The binder, a nanobody, covers a largely helical surface of a bacterial esterase. The patch takes in neighbouring helices and an adjoining loop, and mixes aliphatic and aromatic side chains with acidic and basic ones.

Target sequence: MKKIVLFGDSITAGRFIEAVSPILVDDIKKDITRMHLETVEIINAGSRSADTTEDGLKRLQREVLDEQPDIVTIFFGANDVAEYCLVEVEQYINNLNFMVEQIGHDKVILITPSYINSDKKVDRPQERLQEYQRRVKQLGRDLSVPVVDLYKAMCSYPGSNEFLQVDGLHFSKVGYELLSALIVQELKSKLKKIKIKEKT

Starting binder sequence: QVQLQESGGGLVQPGGSLRLSCAASGSNPVFVLMGWYRQAPGKQRELVAAIVNGRGTNYADSVKGRFTISRDNAKNTVYLQMNSLKPEDTAVYYCTAIGIENPEGYWGQGTQVTVSS

All structures and binding changes described here are computed predictions, not measurements. Residues are numbered sequentially along each chain, not by an antibody scheme.

At the start, the binder's CDR1 lies against target Tyr157, Phe163 and Leu178. CDR2 reaches from target Asp31 and Arg34 to the helix bearing Glu177, while CDR3 covers target Lys152, Ala153, Ser156, Tyr157 and Gln185. Framework residues Tyr37, Leu47 and Trp107 meet the target between Tyr157 and Glu162. Each round makes swaps in the parent sequence, the best binder design up to that point.

## Round 1: positions 58, 100 and 103

Relative to the parent sequence, the variant with N58D, I100L and P103F is predicted to bind worse. In CDR3, Phe103 adds contact with target Asp149 and Leu182 but loses proline's backbone hydrogen bond to target Ser156, while Leu100 stays against target Gln185. In CDR2, Asp58 places a negative charge near target Glu162. Repulsion or the lost bond may outweigh the added packing, and the swaps are dropped.

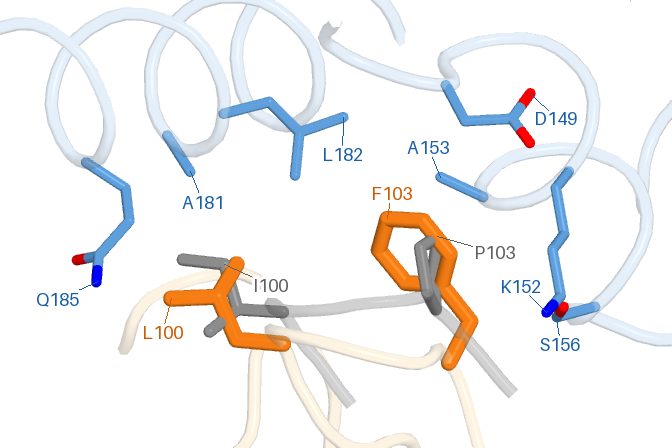
P103F and I100L, with old side chains in gray, new ones in orange, and target residues including Lys152, Ser156 and Gln185 in blue. Here and below, any dashes link polar atoms that lie close in one sampled model; only those that persist from model to model count as bonds in the text.

## Round 2: positions 53 and 98

Together, N53L and I98T appear to compromise predicted binding severely. In the parent sequence, Asn53 of CDR2 hydrogen-bonds to target Asp31 and Arg34, and Ile98 of CDR3 rests on target Ser156 and Tyr157. Leucine removes a polar amide and threonine reduces nonpolar surface. Either could matter, but the variant cannot be placed reliably on the target, and it is set aside.

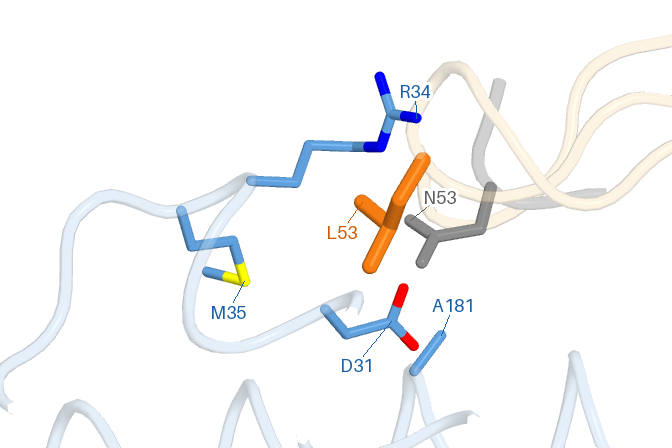
N53L beside target Asp31, Arg34, Met35 and Ala181.

## Round 3: positions 33, 53 and 98

The set L33M, N53I and I98D is expected to be highly detrimental to binding. Binder Leu33 and Ile98 both lie against target Tyr157 in the parent sequence, with Leu33 also meeting target Phe163. Burying aspartate by these rings could be costly, and Ile53 cannot reproduce asparagine's bond to target Asp31. No dependable complex emerges to test either explanation, and the parent sequence stands.

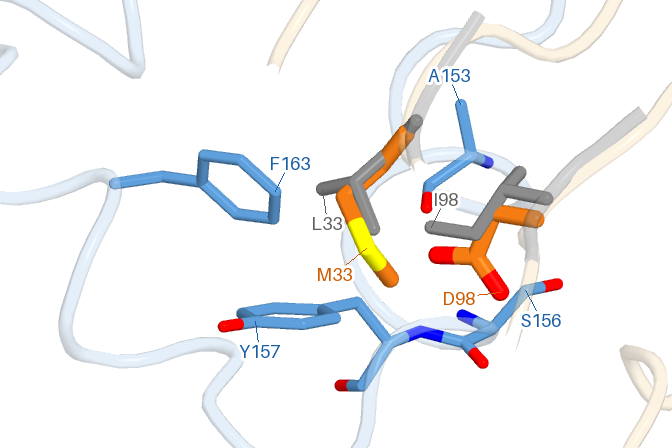
I98D and L33M near target Tyr157 and Phe163, with the variant laid onto the earlier design's pose.

## Round 4: positions 54 and 103

With G54T and P103L, the nanobody is predicted to bind better than the parent sequence. Leu103 keeps proline's contacts with target Lys152 and Ala153 and the backbone bond to Ser156, and it also reaches target Asp149. The backbone of binder Asn102 gains a bond to target Lys152. Thr54, like the glycine before it, only grazes target Arg34, and binder Asn53 loses its backbone bond to that residue. The contacts suggest CDR3 as the source of the gain, though neither swap is isolated. Both are carried forward.

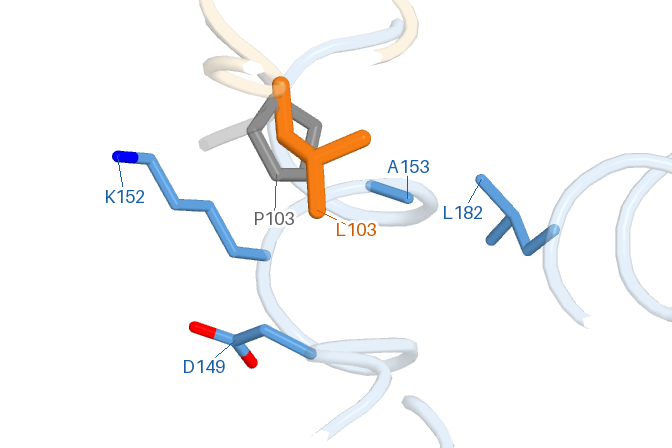
P103L among target Asp149, Lys152, Ala153 and Leu182.

## Round 5: positions 52, 100 and 104

In the prediction, V52W, I100T and E104S appear to weaken binding greatly. Trp52 in CDR2 adds a hydrogen bond to target Glu177 and contact with Ala181. However, Thr100 no longer holds target Gln185, and Ser104 gives up glutamate's salt bridge with target Lys152. Binder Val32, Leu47 and Asn58 also lose their packing, possibly because the bulky indole shifts the nanobody. None of the swaps is kept.

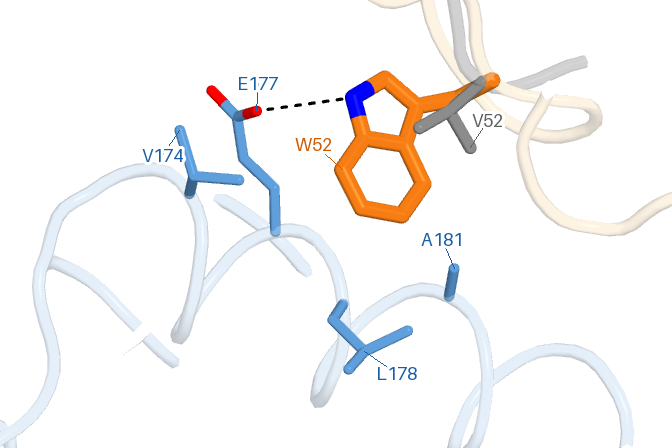
V52W near target Glu177, Leu178 and Ala181, with the old binder laid onto the new pose.

## Round 6: positions 55, 102 and 103

Combining R55Y, N102W and L103D is expected to be very harmful to binding. Tyrosine cannot form the salt bridge that binder Arg55 makes with target Asp31, tryptophan adds bulk near target Lys152, and aspartate brings like charge to a position beside target Asp149. These remain possible causes only, since the variant's placement is uncertain. The parent sequence is unchanged.

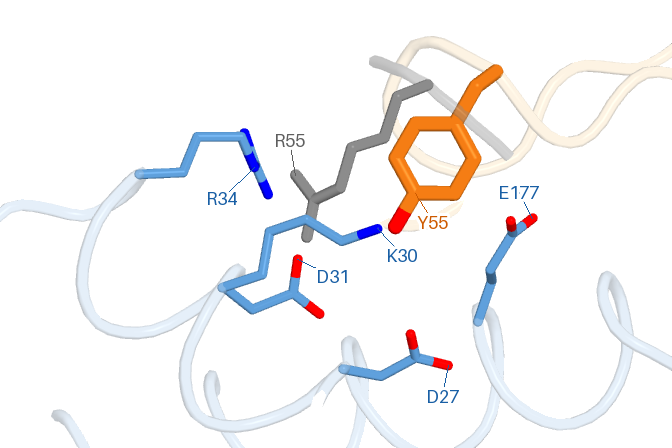
R55Y with target Asp27, Lys30, Asp31 and Arg34.

## Round 7: positions 57, 101 and 103

Relative to the parent sequence, the design with T57A, E101R and L103Y is predicted to bind better. Tyr103 retains leucine's contacts, extends to target Val148 and Leu182, and hydrogen-bonds to the backbone of target Val147. Ala57 makes no lasting contact, and Arg101 only brushes target Gln185, as glutamate does. The tyrosine's reach and polar tip are a plausible but unproven source of the gain. All three swaps enter the parent sequence.

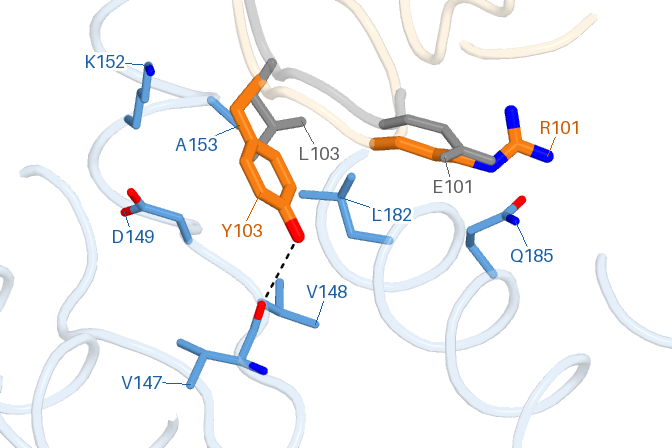
L103Y and E101R with target Val147, Asp149, Leu182 and Gln185.

## Round 8: positions 58, 102 and 103

As modelled, N58S, N102T and Y103L appear to compromise binding. Ser58 gains a hydrogen bond to target Glu162, and the Thr102 backbone gains one to target Lys152. Leu103, though, gives up tyrosine's contacts with target Val147, Val148 and Leu182. In this background the new bonds may not repay that loss, and the variant is dropped.

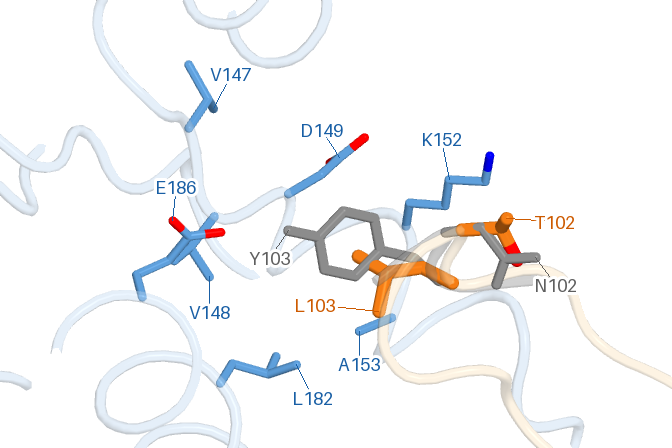
Y103L and N102T near target Val147, Val148, Lys152 and Leu182.

## Round 9: positions 32, 52 and 103

The swaps V32E, V52I and Y103I are predicted to be strongly detrimental to binding. Val32 in CDR1 sits against target Leu178 and Leu182, a nonpolar setting that should suit glutamate poorly. Isoleucine enlarges binder position 52 beside target Glu177 and removes the ring and hydroxyl at position 103. Without a trustworthy bound structure the cause stays open, and the parent sequence is retained.

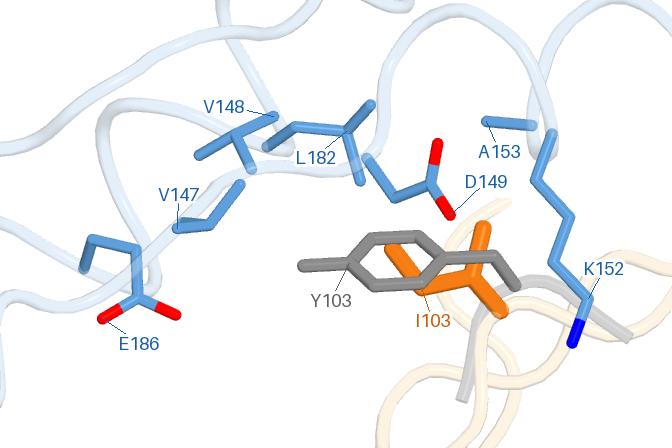
Y103I beside target Val147, Asp149, Lys152 and Leu182.

## Round 10: positions 52, 58 and 100

Carrying V52T, N58S and I100L, the nanobody is expected to bind better than the parent sequence. Thr52 meets target Ala181 as well as Glu177. Where Asn58 only skims target Glu162, Ser58 rests on target Val174 and hydrogen-bonds to Glu177. Leu100 preserves contact with target Gln185. Binder Thr54 now bonds to target Asp31, while binder Arg55 loses its salt bridges. Small hydroxyl-bearing side chains may seat CDR2 better against the acidic residues here, and all three swaps are kept.

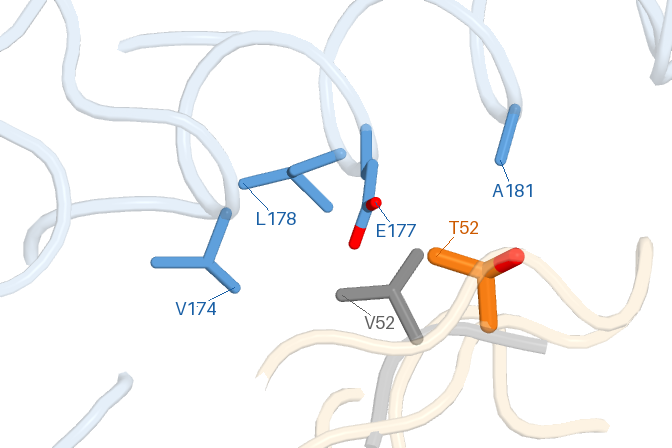
V52T against target Val174, Glu177, Leu178 and Ala181.

## Round 11: positions 53, 98 and 100

Together, N53S, I98V and L100F appear to reduce predicted binding sharply. Ser53 gains a hydrogen bond to target Gln185, and Phe100 spreads from that residue onto target Leu182 and Glu186. Val98 stays on target Tyr157, trading Ala153 for Ser156. Elsewhere, binder Ser58 and Asn102 lose their bonds to target Glu177 and Lys152, respectively. The contacts do not readily explain so large a drop. The swaps are discarded.

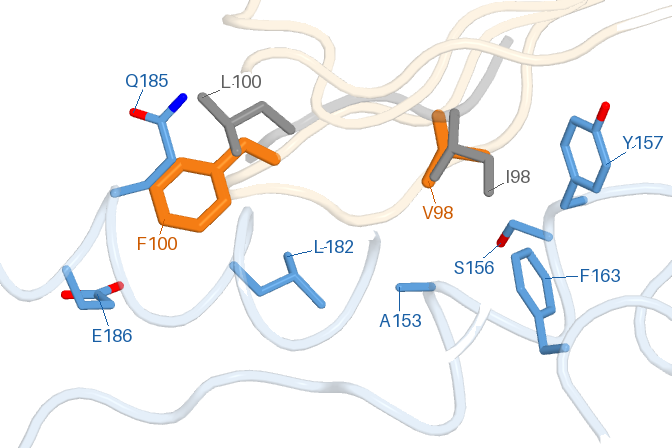
I98V and L100F with target Tyr157, Leu182, Gln185 and Glu186.

## Round 12: positions 56, 58 and 104

The set G56E, S58N and E104R is expected, relative to the parent sequence, to be detrimental to binding. Arg104 replaces the salt bridge to target Lys152 with a like-charge pairing. Glu56 gains a salt bridge with target Arg34 but also sits against acidic Glu177, while Asn58 keeps serine's contacts. Charge repulsion is a reasonable explanation, and the set is not adopted.

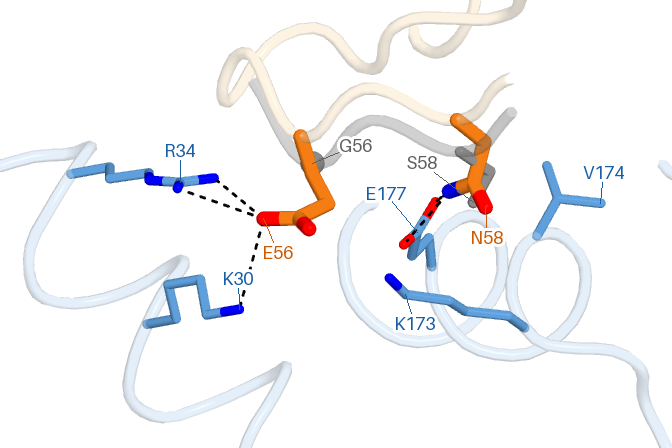
G56E and S58N near target Arg34, Val174 and Glu177.

## Round 13: positions 55 and 103

Compared with the parent sequence, the variant with R55F and Y103L is predicted to bind better. Phe55 in CDR2, like the arginine it replaces, has only marginal contact with target Arg34. Leu103 loses the bond that tyrosine now makes to the backbone of target Asp149 but matches its packing, so the contacts show no evident gain. Since Y103L also belongs to the unfavorable round 8, removing a positive charge near target Arg34 may be what helps, though the backgrounds differ. Both swaps are carried forward.

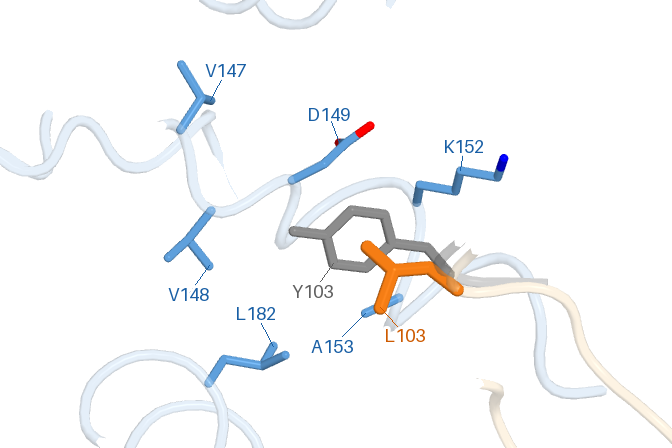
Y103L among target Asp149, Lys152, Ala153 and Leu182.

## Round 14: positions 53, 56 and 103

In the prediction, N53Y, G56N and L103F appear to compromise binding heavily. Tyr53 engages target Met35 and Gln185, Asn56 bonds to target Asp31 and Arg34, and Phe103 extends to target Val148 and Leu182. Meanwhile, binder Thr96 and Asn102 lose their hydrogen bonds to target Tyr157 and Lys152, respectively. The larger side chains may gain local contacts at the expense of overall fit. The parent sequence stands.

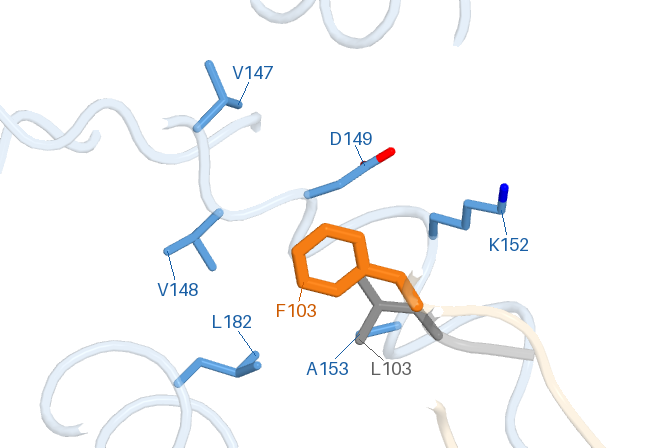
L103F beside target Val148, Asp149, Lys152 and Leu182.

## Round 15: positions 56 and 96

The pair G56P and T96S is expected to be unfavorable for binding. Pro56 presses on target Arg34 and Glu177, which glycine scarcely reaches, but restricts the CDR2 backbone. Ser96 in CDR3 meets target Pro158 instead of bonding to and resting on Tyr157, and binder Leu33 loses target Phe163. A looser fit on these aromatic residues may be responsible. Neither swap is kept.

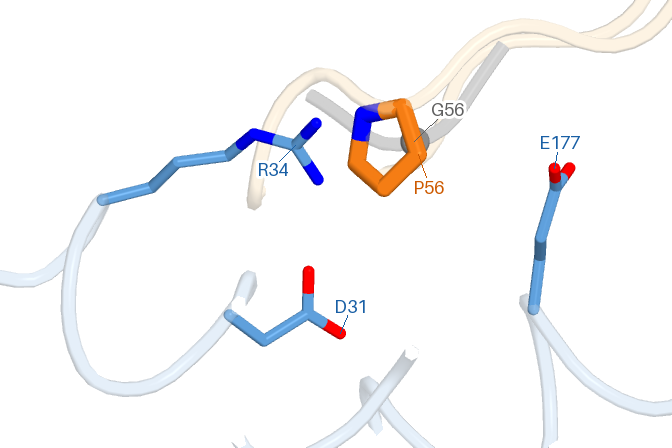
G56P near target Asp31, Arg34 and Glu177.

## Round 16: positions 52 and 105

With T52V and G105N, the nanobody is predicted to bind far worse than the parent sequence. Val52 keeps target Glu177 but loses Ala181, and binder Thr54 parts from target Asp31 and Met35. Asn105 in CDR3 lies against target Ser156, which glycine only grazes. Valine and threonine are similar in shape, so the hydroxyl may help position CDR2, although added bulk at position 105 could also be the cause. The variant is dropped.

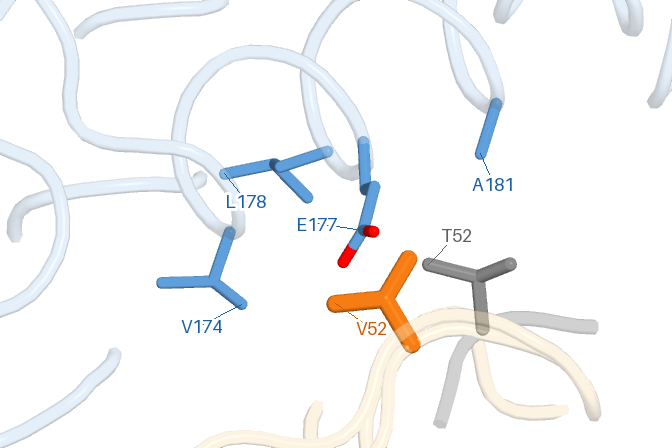
T52V against target Val174, Glu177, Leu178 and Ala181.

## Round 17: positions 55, 102 and 103

As modelled, F55R, N102T and L103G appear to impair binding severely. Gly103 preserves the backbone bond to target Ser156 but has no side chain to cover Asp149, Lys152 and Ala153. Thr102 loses the backbone bond to target Lys152, and Arg55 restores a positive charge near target Arg34. Lost CDR3 packing is the most visible candidate, and the parent sequence is retained.

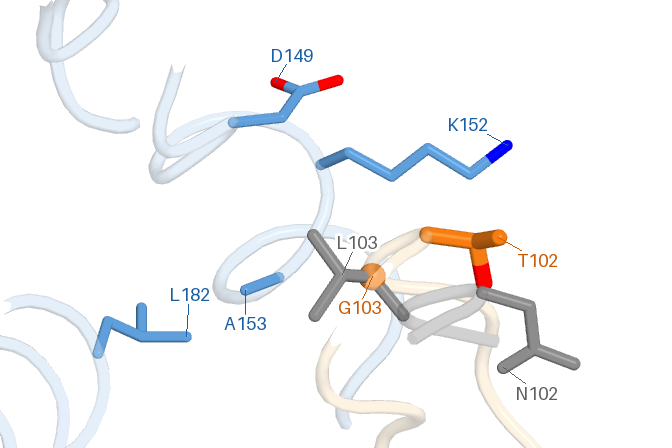
L103G and N102T with target Asp149, Lys152 and Ala153.

## Round 18: positions 53, 57 and 58

The CDR2 swaps N53L, A57W and S58M are expected to be highly detrimental to binding. Met58 stays on target Val174 but loses serine's bond to Glu177. Trp57 adds nothing to alanine's backbone bond with target Lys173, and Leu53 settles against target Gln185. Binder Thr96 also loses its bond to target Tyr157. Nonpolar bulk seems a poor exchange for these hydrogen bonds, and the swaps are not kept.

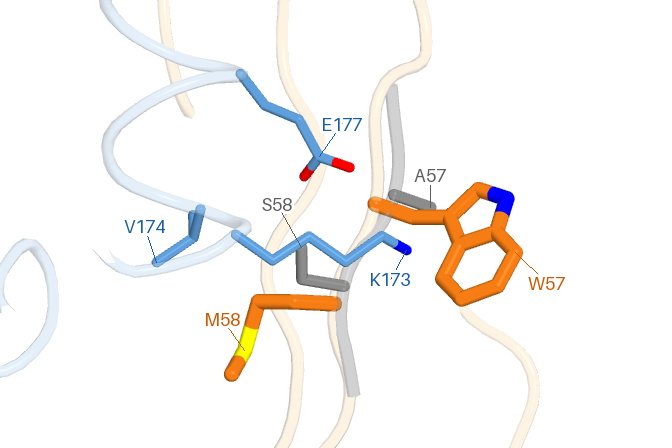
S58M and A57W beside target Lys173, Val174 and Glu177.

## The resulting design

The best design overall comes from round 13 and is predicted to bind far better than the start, with a confidently modelled interface. It carries V52T, G54T, R55F, T57A, N58S, I100L, E101R and P103L.

Final binder sequence: QVQLQESGGGLVQPGGSLRLSCAASGSNPVFVLMGWYRQAPGKQRELVAAITNTFGASYADSVKGRFTISRDNAKNTVYLQMNSLKPEDTAVYYCTAIGLRNLEGYWGQGTQVTVSS

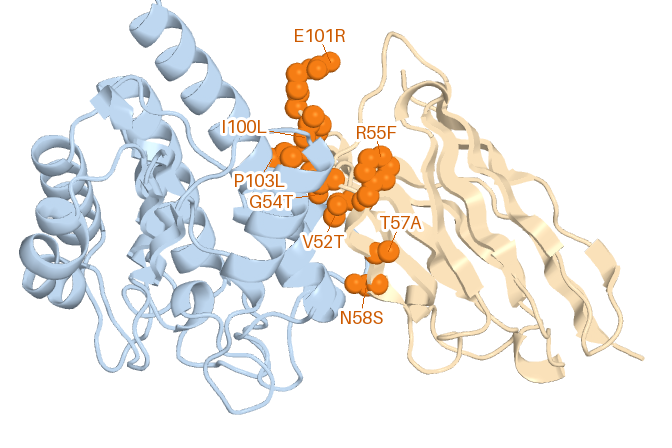
The whole final complex, with the target in pale blue, the binder in pale orange, and side chains that differ from the start as orange spheres.

Because every round combines swaps, preferences at single positions are inferences. The predictions favor nonpolar binder residues over the target's hydrophobic patch: Val32 on target Leu178 and Leu182, Leu33 on target Phe163, and Ile98 on target Tyr157, to which binder Thr96 also hydrogen-bonds. Framework Tyr37, Leu47 and Trp107 cover the adjacent stretch. In CDR2, the predictions favor small hydroxyl-bearing side chains, with Thr52 and Ser58 at target Glu177 and Thr54 at target Asp31. In CDR3, they favor Leu100 against target Gln185, acidic Glu104 opposite target Lys152, and leucine or, depending on background, tyrosine at position 103 to cover target Asp149, Lys152 and Ala153.

The predictions disfavor charges on the hydrophobic patch, like charges beside target Lys152 or Glu162, and bulky residues at binder position 52. Every variant that replaces binder Asn53, Gly56 or Ile98 fares worse, as does every one with phenylalanine, isoleucine, aspartate or glycine at position 103. The predictions also argue against enlarging side chains for extra contact when existing hydrogen bonds are lost in return.